# An antibody Fv against an Acinetobacter LprI family protein

The target was a lysozyme inhibitor LprI family protein from Acinetobacter, possibly a single domain of it. The site lay across its helices and mixed charged, polar and hydrophobic side chains. All structures and outcomes here were computational predictions, and no change in binding was measured.

Target sequence: MLTVSQFTFADESKFTKQFSICMDNSRGTTSEMLDCMGIETKYQDTRLNKAYKEVMVTLTAECKSQLQQVQRAWIKYRDTNCNFYADSLATLNSANCFMEITASRVALLQIGI

Starting design: VH: QVQLKQSGAELMKPGASVKISCKATGYTFTGYAIEWVKQRPGHGLEWIGEIIALLDMENYNEKFKGKATLTADTSSNTAYMQLSSLTSEDSAVYYCARGLGGAFSKGFFRGFAFWGQGTSVTVSS VL: DIQLTQSPASLSASVGETVTITCRASGNIKLRLAWYQQKQGKSPQLLVYNADRLADGVPSRFSGSGSGTQYSLKINSLQPEDFGNYYCQHENPNTTTFGGGTKLELK

Binder residues carry H: for the heavy chain or L: for the light chain, numbered sequentially along each. Unprefixed residues belong to the target. Each round modified the current lead, initially the starting design.

## The heavy-chain loops

Round 1 combined threonine in place of H:Leu54, isoleucine in place of H:Asp56, arginine in place of H:Ala103 and glutamine in place of H:Phe108. It ranked far worse and was dropped. H:Leu54 had rested against Asn49, Tyr52 and Lys53, and H:Phe108 against Gly38, Ala95 and Phe98. Making both more polar may have been costly, but the variant could not be placed reliably, and no single cause could be assigned.

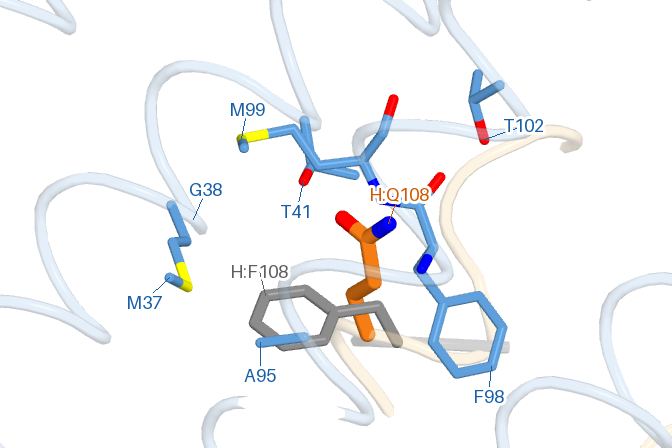
Glutamine in place of H:Phe108, laid onto the earlier pose near Gly38, Ala95 and Phe98, with the old side chain gray, the new orange and target residues blue. Only one of the repeated predictions is pictured each time, with dashes for its possible hydrogen bonds; a bond that most other predictions lack is treated as absent in the text.

In round 2, aspartate in place of H:Gly31 was predicted to be neutral and was not kept. Where glycine had grazed Asn49, aspartate lay against it and formed a salt bridge with Lys53. Exposed charge pairs compete with water, which might explain the lack of gain.

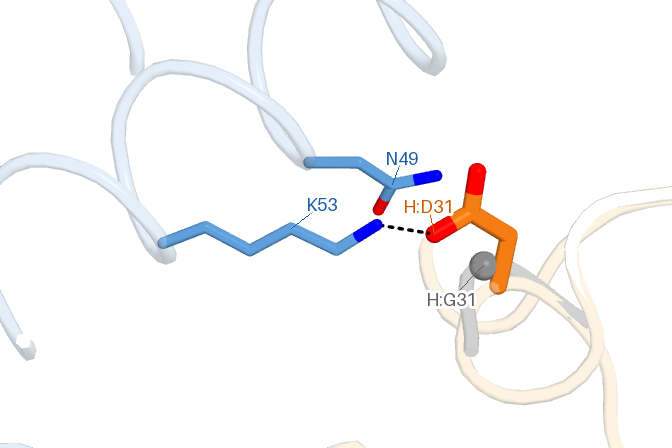
Aspartate in place of H:Gly31, beside Asn49 and Lys53.

Valine in place of H:Leu55, in round 3, was predicted to bind better and became the current lead. It preserved leucine's packing against Tyr52 and Gln71 and the backbone hydrogen bond to Arg72, adding packing against Arg72 and a backbone bond to Gln68. H:Met57 also reached Ile75, and H:Tyr32 engaged Lys42. The shorter side chain may have let CDR-H2 settle closer.

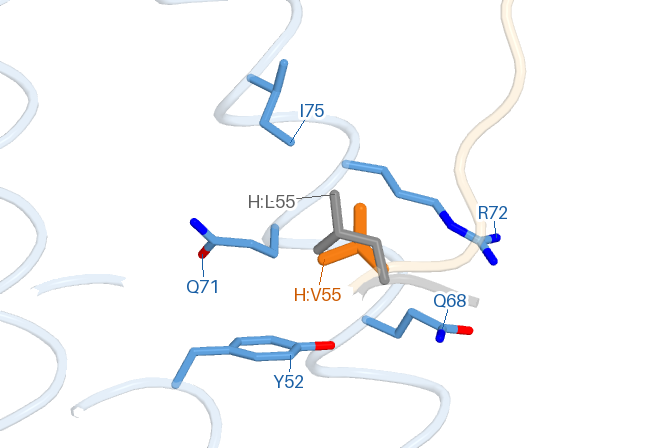
Valine in place of H:Leu55, among Tyr52, Gln68, Gln71 and Arg72.

## CDR-H3 and the light-chain edge

Round 4 introduced glutamate in place of H:Asp56, methionine in place of H:Phe108, aspartate in place of L:Leu31 and tyrosine in place of L:Arg53. The calculation disfavored the set, and it was discarded. Methionine covered much the same patch as phenylalanine, and glutamate kept the backbone bond to Arg72. Tyrosine, however, gave up arginine's hydrogen bonds to Ser31 and salt bridge with Asp35, a plausible contributor to the decline.

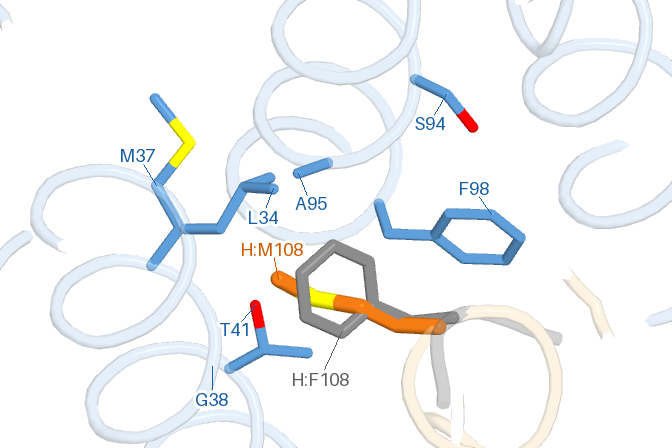
Methionine in place of H:Phe108, near Met37, Gly38, Ala95 and Phe98.

Round 5 put tyrosine in place of both H:Leu100 and H:Phe109. The pair ranked better and was carried forward. Leucine had found no lasting partner, whereas H:Tyr100 lay against Lys42, whose long aliphatic stem suits an aromatic ring. H:Tyr109 lost phenylalanine's contact with Gly38 and only brushed Phe98. Meanwhile H:Ala103 gained a backbone bond to Asp45. Position 100 looked the likelier source of benefit, though it was not tested alone.

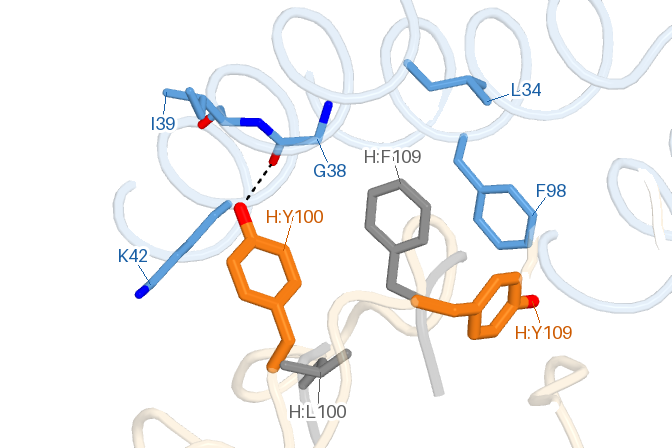
Tyrosines in place of H:Leu100 and H:Phe109, near Gly38, Lys42 and Phe98.

In round 6, lysine in place of H:Tyr32 and aspartate in place of H:Gly101 were together predicted to be strongly deleterious, so the current lead stayed. Aspartate formed a salt bridge with Lys42, but the tyrosine's packing against that lysine vanished, as did the hydrogen bond from L:Tyr49 to Asp35. Losing the ring, or the glycine's flexibility, may have outweighed the new charge pair.

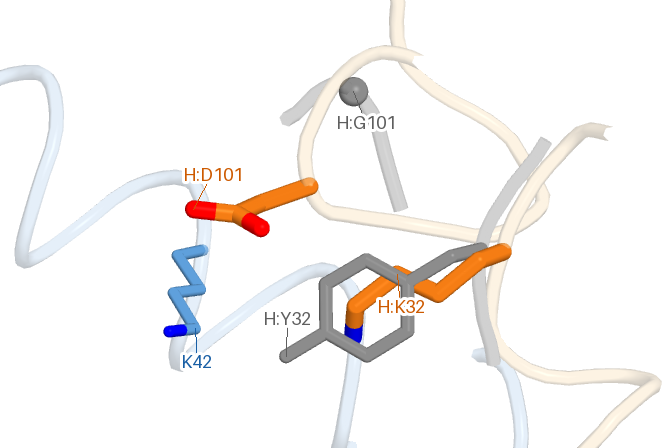
Aspartate in place of H:Gly101 and lysine in place of H:Tyr32, around Lys42.

Leucine in place of L:Lys30, in round 7, was predicted to be harmless but no improvement, and lysine remained. Leucine still touched Ala86 and kept the backbone bond to Thr91, while losing the hydrogen bond to Ala86's backbone and the packing against Thr91. This CDR-L1 position apparently did not need its charge.

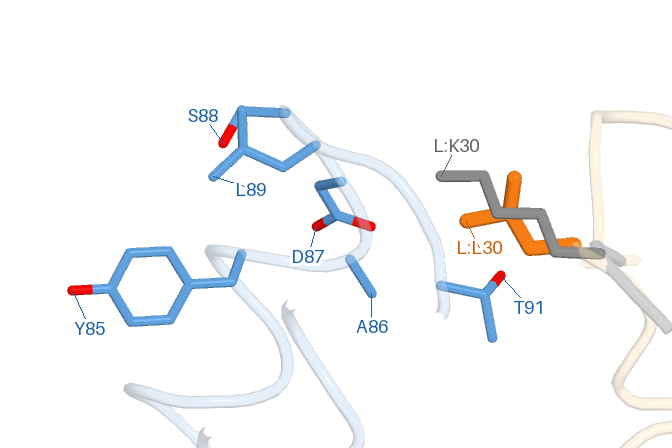
Leucine in place of L:Lys30, near Ala86, Asp87 and Thr91.

## The surface around Ile75

Round 8 paired glutamate in place of H:Met57 with leucine in place of H:Phe104. The variant was predicted to bind far worse and was set aside. Methionine had covered Arg72, Ile75 and Lys76, while glutamate scarcely reached Arg72 despite its complementary charge. Leucine retained Asp45 and Ile75 but lost the ring's reach to Leu48, Asn49, Tyr52 and Gln71. Both replacements gave up packing, and either could have been responsible.

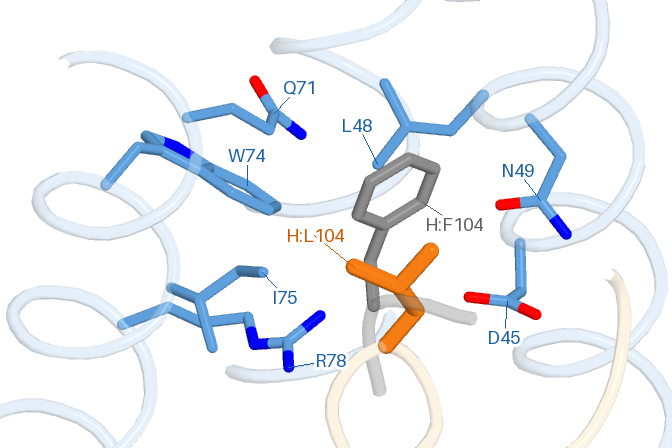
Leucine in place of H:Phe104, near Asp45, Leu48, Ile75 and Arg78.

Round 9 restored leucine in place of both H:Val55 and H:Tyr100. It ranked far worse and was not adopted. Position 55 stopped packing against Arg72, position 100 lost Lys42, and the binder shifted, separating H:Tyr32 from Lys42 and H:Met57 from Ile75. This agreed with rounds 3 and 5 without separating the two effects.

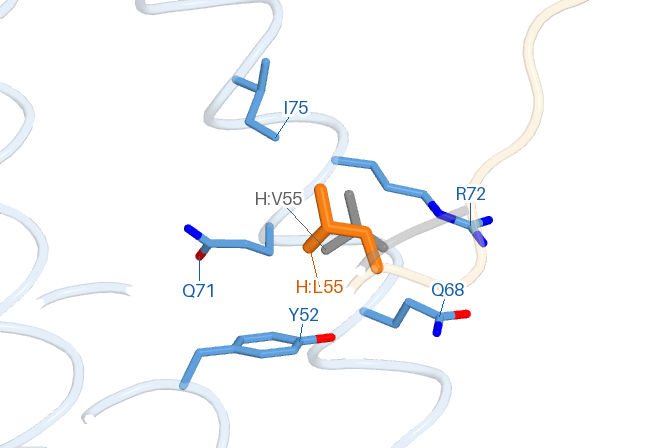
Leucine in place of H:Val55, among Tyr52, Gln68, Gln71 and Arg72.

Proline in place of H:Ala103, in round 10, was predicted to be harmful, and alanine stayed. Alanine had made a backbone bond to Asp45 and touched Asn49, whereas proline only skimmed Asp45, Ile75 and Arg78. Proline has no amide hydrogen to donate and restricts the backbone, which probably suited this part of CDR-H3 poorly.

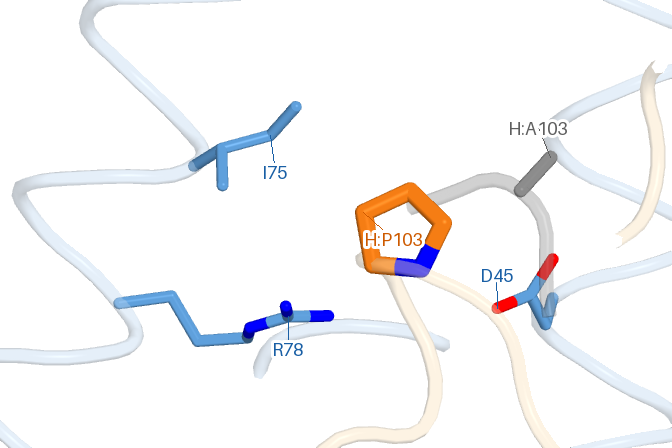
Proline in place of H:Ala103, with the old binder laid onto the new pose, near Asp45, Ile75 and Arg78.

## Gly38 to Lys53 and the neighboring helices

Round 11 brought aspartate in place of H:Gly31, alanine in place of H:Lys106, phenylalanine in place of H:Tyr109 and methionine in place of L:Glu91. The calculation favored this combination, which became the current lead. Without the hydroxyl, H:Phe109 fitted against Gly38, Thr41, Ala95 and Phe98, a largely nonpolar patch. H:Asp31 hydrogen-bonded to Asn49 and, through a backbone bond, to Lys42. H:Gly102 and H:Ala103 gained backbone bonds to Asp45 and Arg78, respectively. H:106 and L:91 had no persistent target contact before or after, so any effect there was presumably indirect. The gain belonged to the set as a whole.

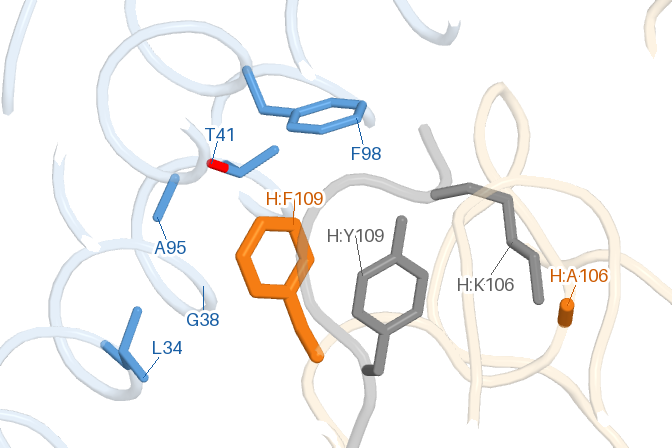
Phenylalanine in place of H:Tyr109 and alanine in place of H:Lys106, with Gly38, Thr41, Ala95 and Phe98.

Round 12 tried isoleucine in place of H:Val55, tryptophan in place of H:Tyr100, proline in place of H:Ala103 and asparagine in place of L:Asp52. It was predicted to bind worse and was dropped. Isoleucine and asparagine kept their predecessors' contacts, and tryptophan added Ile39. Proline lost the backbone bonds to Asp45 and Arg78, making it the main suspect given round 10.

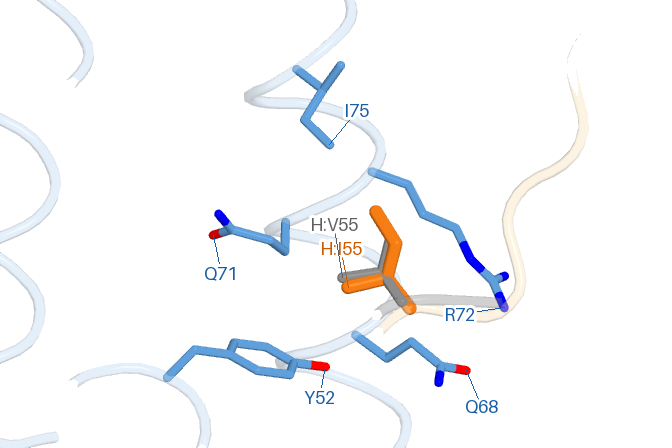
Isoleucine in place of H:Val55, beside Tyr52, Gln71 and Arg72.

In round 13, phenylalanine in place of H:Leu54 ranked far worse, so leucine was retained. The ring still met Asn49 and Tyr52 but no longer Lys53. That loss alone hardly explained so large a drop, and the rigid ring may have fitted poorly in a space suited to a smaller side chain.

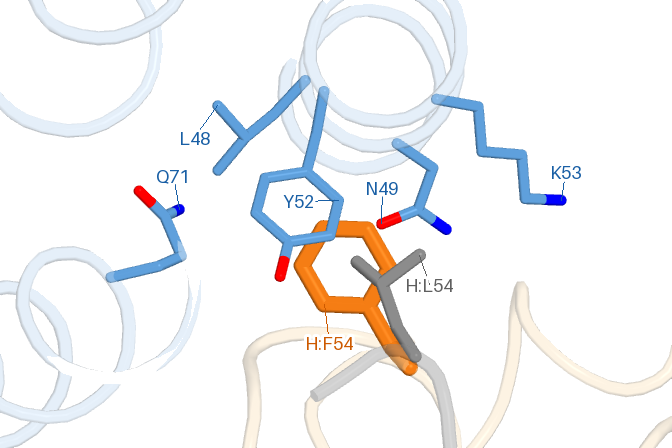
Phenylalanine in place of H:Leu54, near Asn49, Tyr52 and Lys53.

Round 14 combined aspartate in place of H:Tyr100, leucine in place of H:Ala103, leucine in place of L:Lys30 and methionine in place of L:Arg32. The set was strongly disfavored by the calculation and discarded. H:Leu103 kept the backbone bonds and added Leu48. L:Leu30 lost a salt bridge with Asp87, though that replacement had been neutral earlier. Suspicion fell more on H:Asp100, which gave up the ring's packing against Gly38 and Lys42, and L:Met32, which lost hydrogen bonds to Asn83 and Ser94.

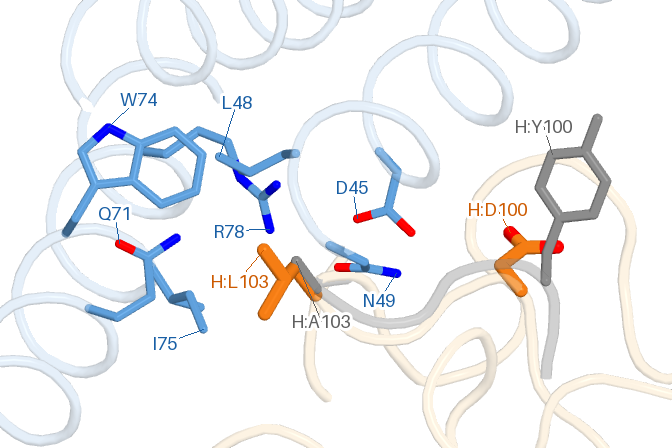
Leucine in place of H:Ala103 and aspartate in place of H:Tyr100, with Asp45, Leu48, Ile75 and Arg78.

For round 15, isoleucine in place of H:Leu54 ranked about the same, leaving the current lead unchanged. Like leucine, it contacted Asn49, Tyr52 and Lys53, suggesting that size and aliphatic character mattered more here than branching.

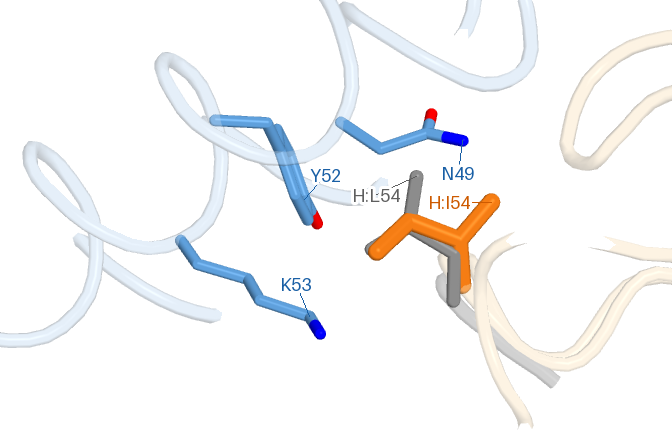
Isoleucine in place of H:Leu54, beside Asn49, Tyr52 and Lys53.

Round 16 used leucine in place of H:Gly101 and isoleucine in place of L:Pro93. The pair was predicted to be very harmful and was not kept. Glycine had sat at the edge of Lys42 and Asp45, and proline against Asp79, Asn83 and Phe98. No dependable complex emerged. Both original residues have distinctive backbone preferences, so altered loop shapes were a possible cause.

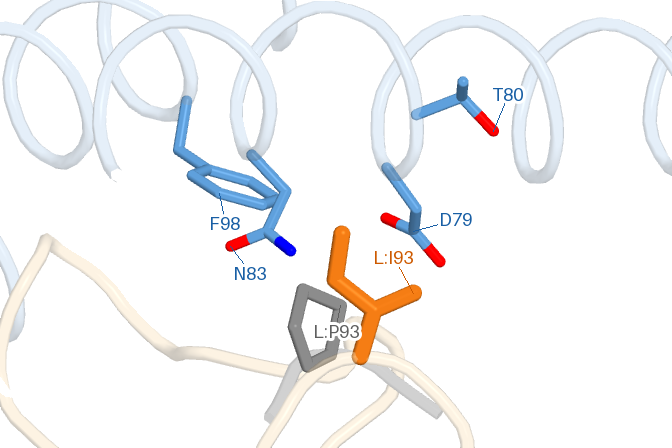
Isoleucine in place of L:Pro93, laid onto the earlier pose near Asp79, Asn83 and Phe98.

## What the target wanted from a binder

The best design came from round 11. It ranked far better than the start, with a confidently predicted interface, and carried H:Asp31, H:Val55, H:Tyr100, H:Ala106 and L:Met91.

Final design: VH: QVQLKQSGAELMKPGASVKISCKATGYTFTDYAIEWVKQRPGHGLEWIGEIIALVDMENYNEKFKGKATLTADTSSNTAYMQLSSLTSEDSAVYYCARGYGGAFSAGFFRGFAFWGQGTSVTVSS VL: DIQLTQSPASLSASVGETVTITCRASGNIKLRLAWYQQKQGKSPQLLVYNADRLADGVPSRFSGSGSGTQYSLKINSLQPEDFGNYYCQHMNPNTTTFGGGTKLELK

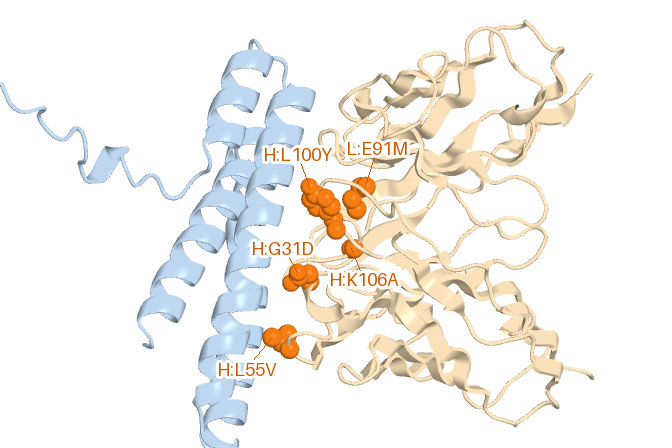
The whole final complex, with the target pale blue, the binder pale orange and side chains differing from the start as orange spheres.

The predictions favored compact aliphatic residues in CDR-H2: leucine or isoleucine at H:54 against Tyr52 and Lys53, and valine at H:55 against Arg72. They also favored alanine over proline at H:103, with its backbone bonding to Asp45 and Arg78.

Evidence from combined replacements further supported aromatic rings at H:32 and H:100 around Lys42, phenylalanine at H:104 near Asp45 and at H:108 and H:109 near Phe98, and methionine at H:57 over Ile75. On the light chain, it supported arginines at L:32 and L:53 for polar contacts, and proline at L:93.

The calculations argued against phenylalanine at H:54, proline at H:103 and, less directly, replacing H:Gly101. Above all, they disfavored variants that traded packing for charge, even beside an oppositely charged target residue.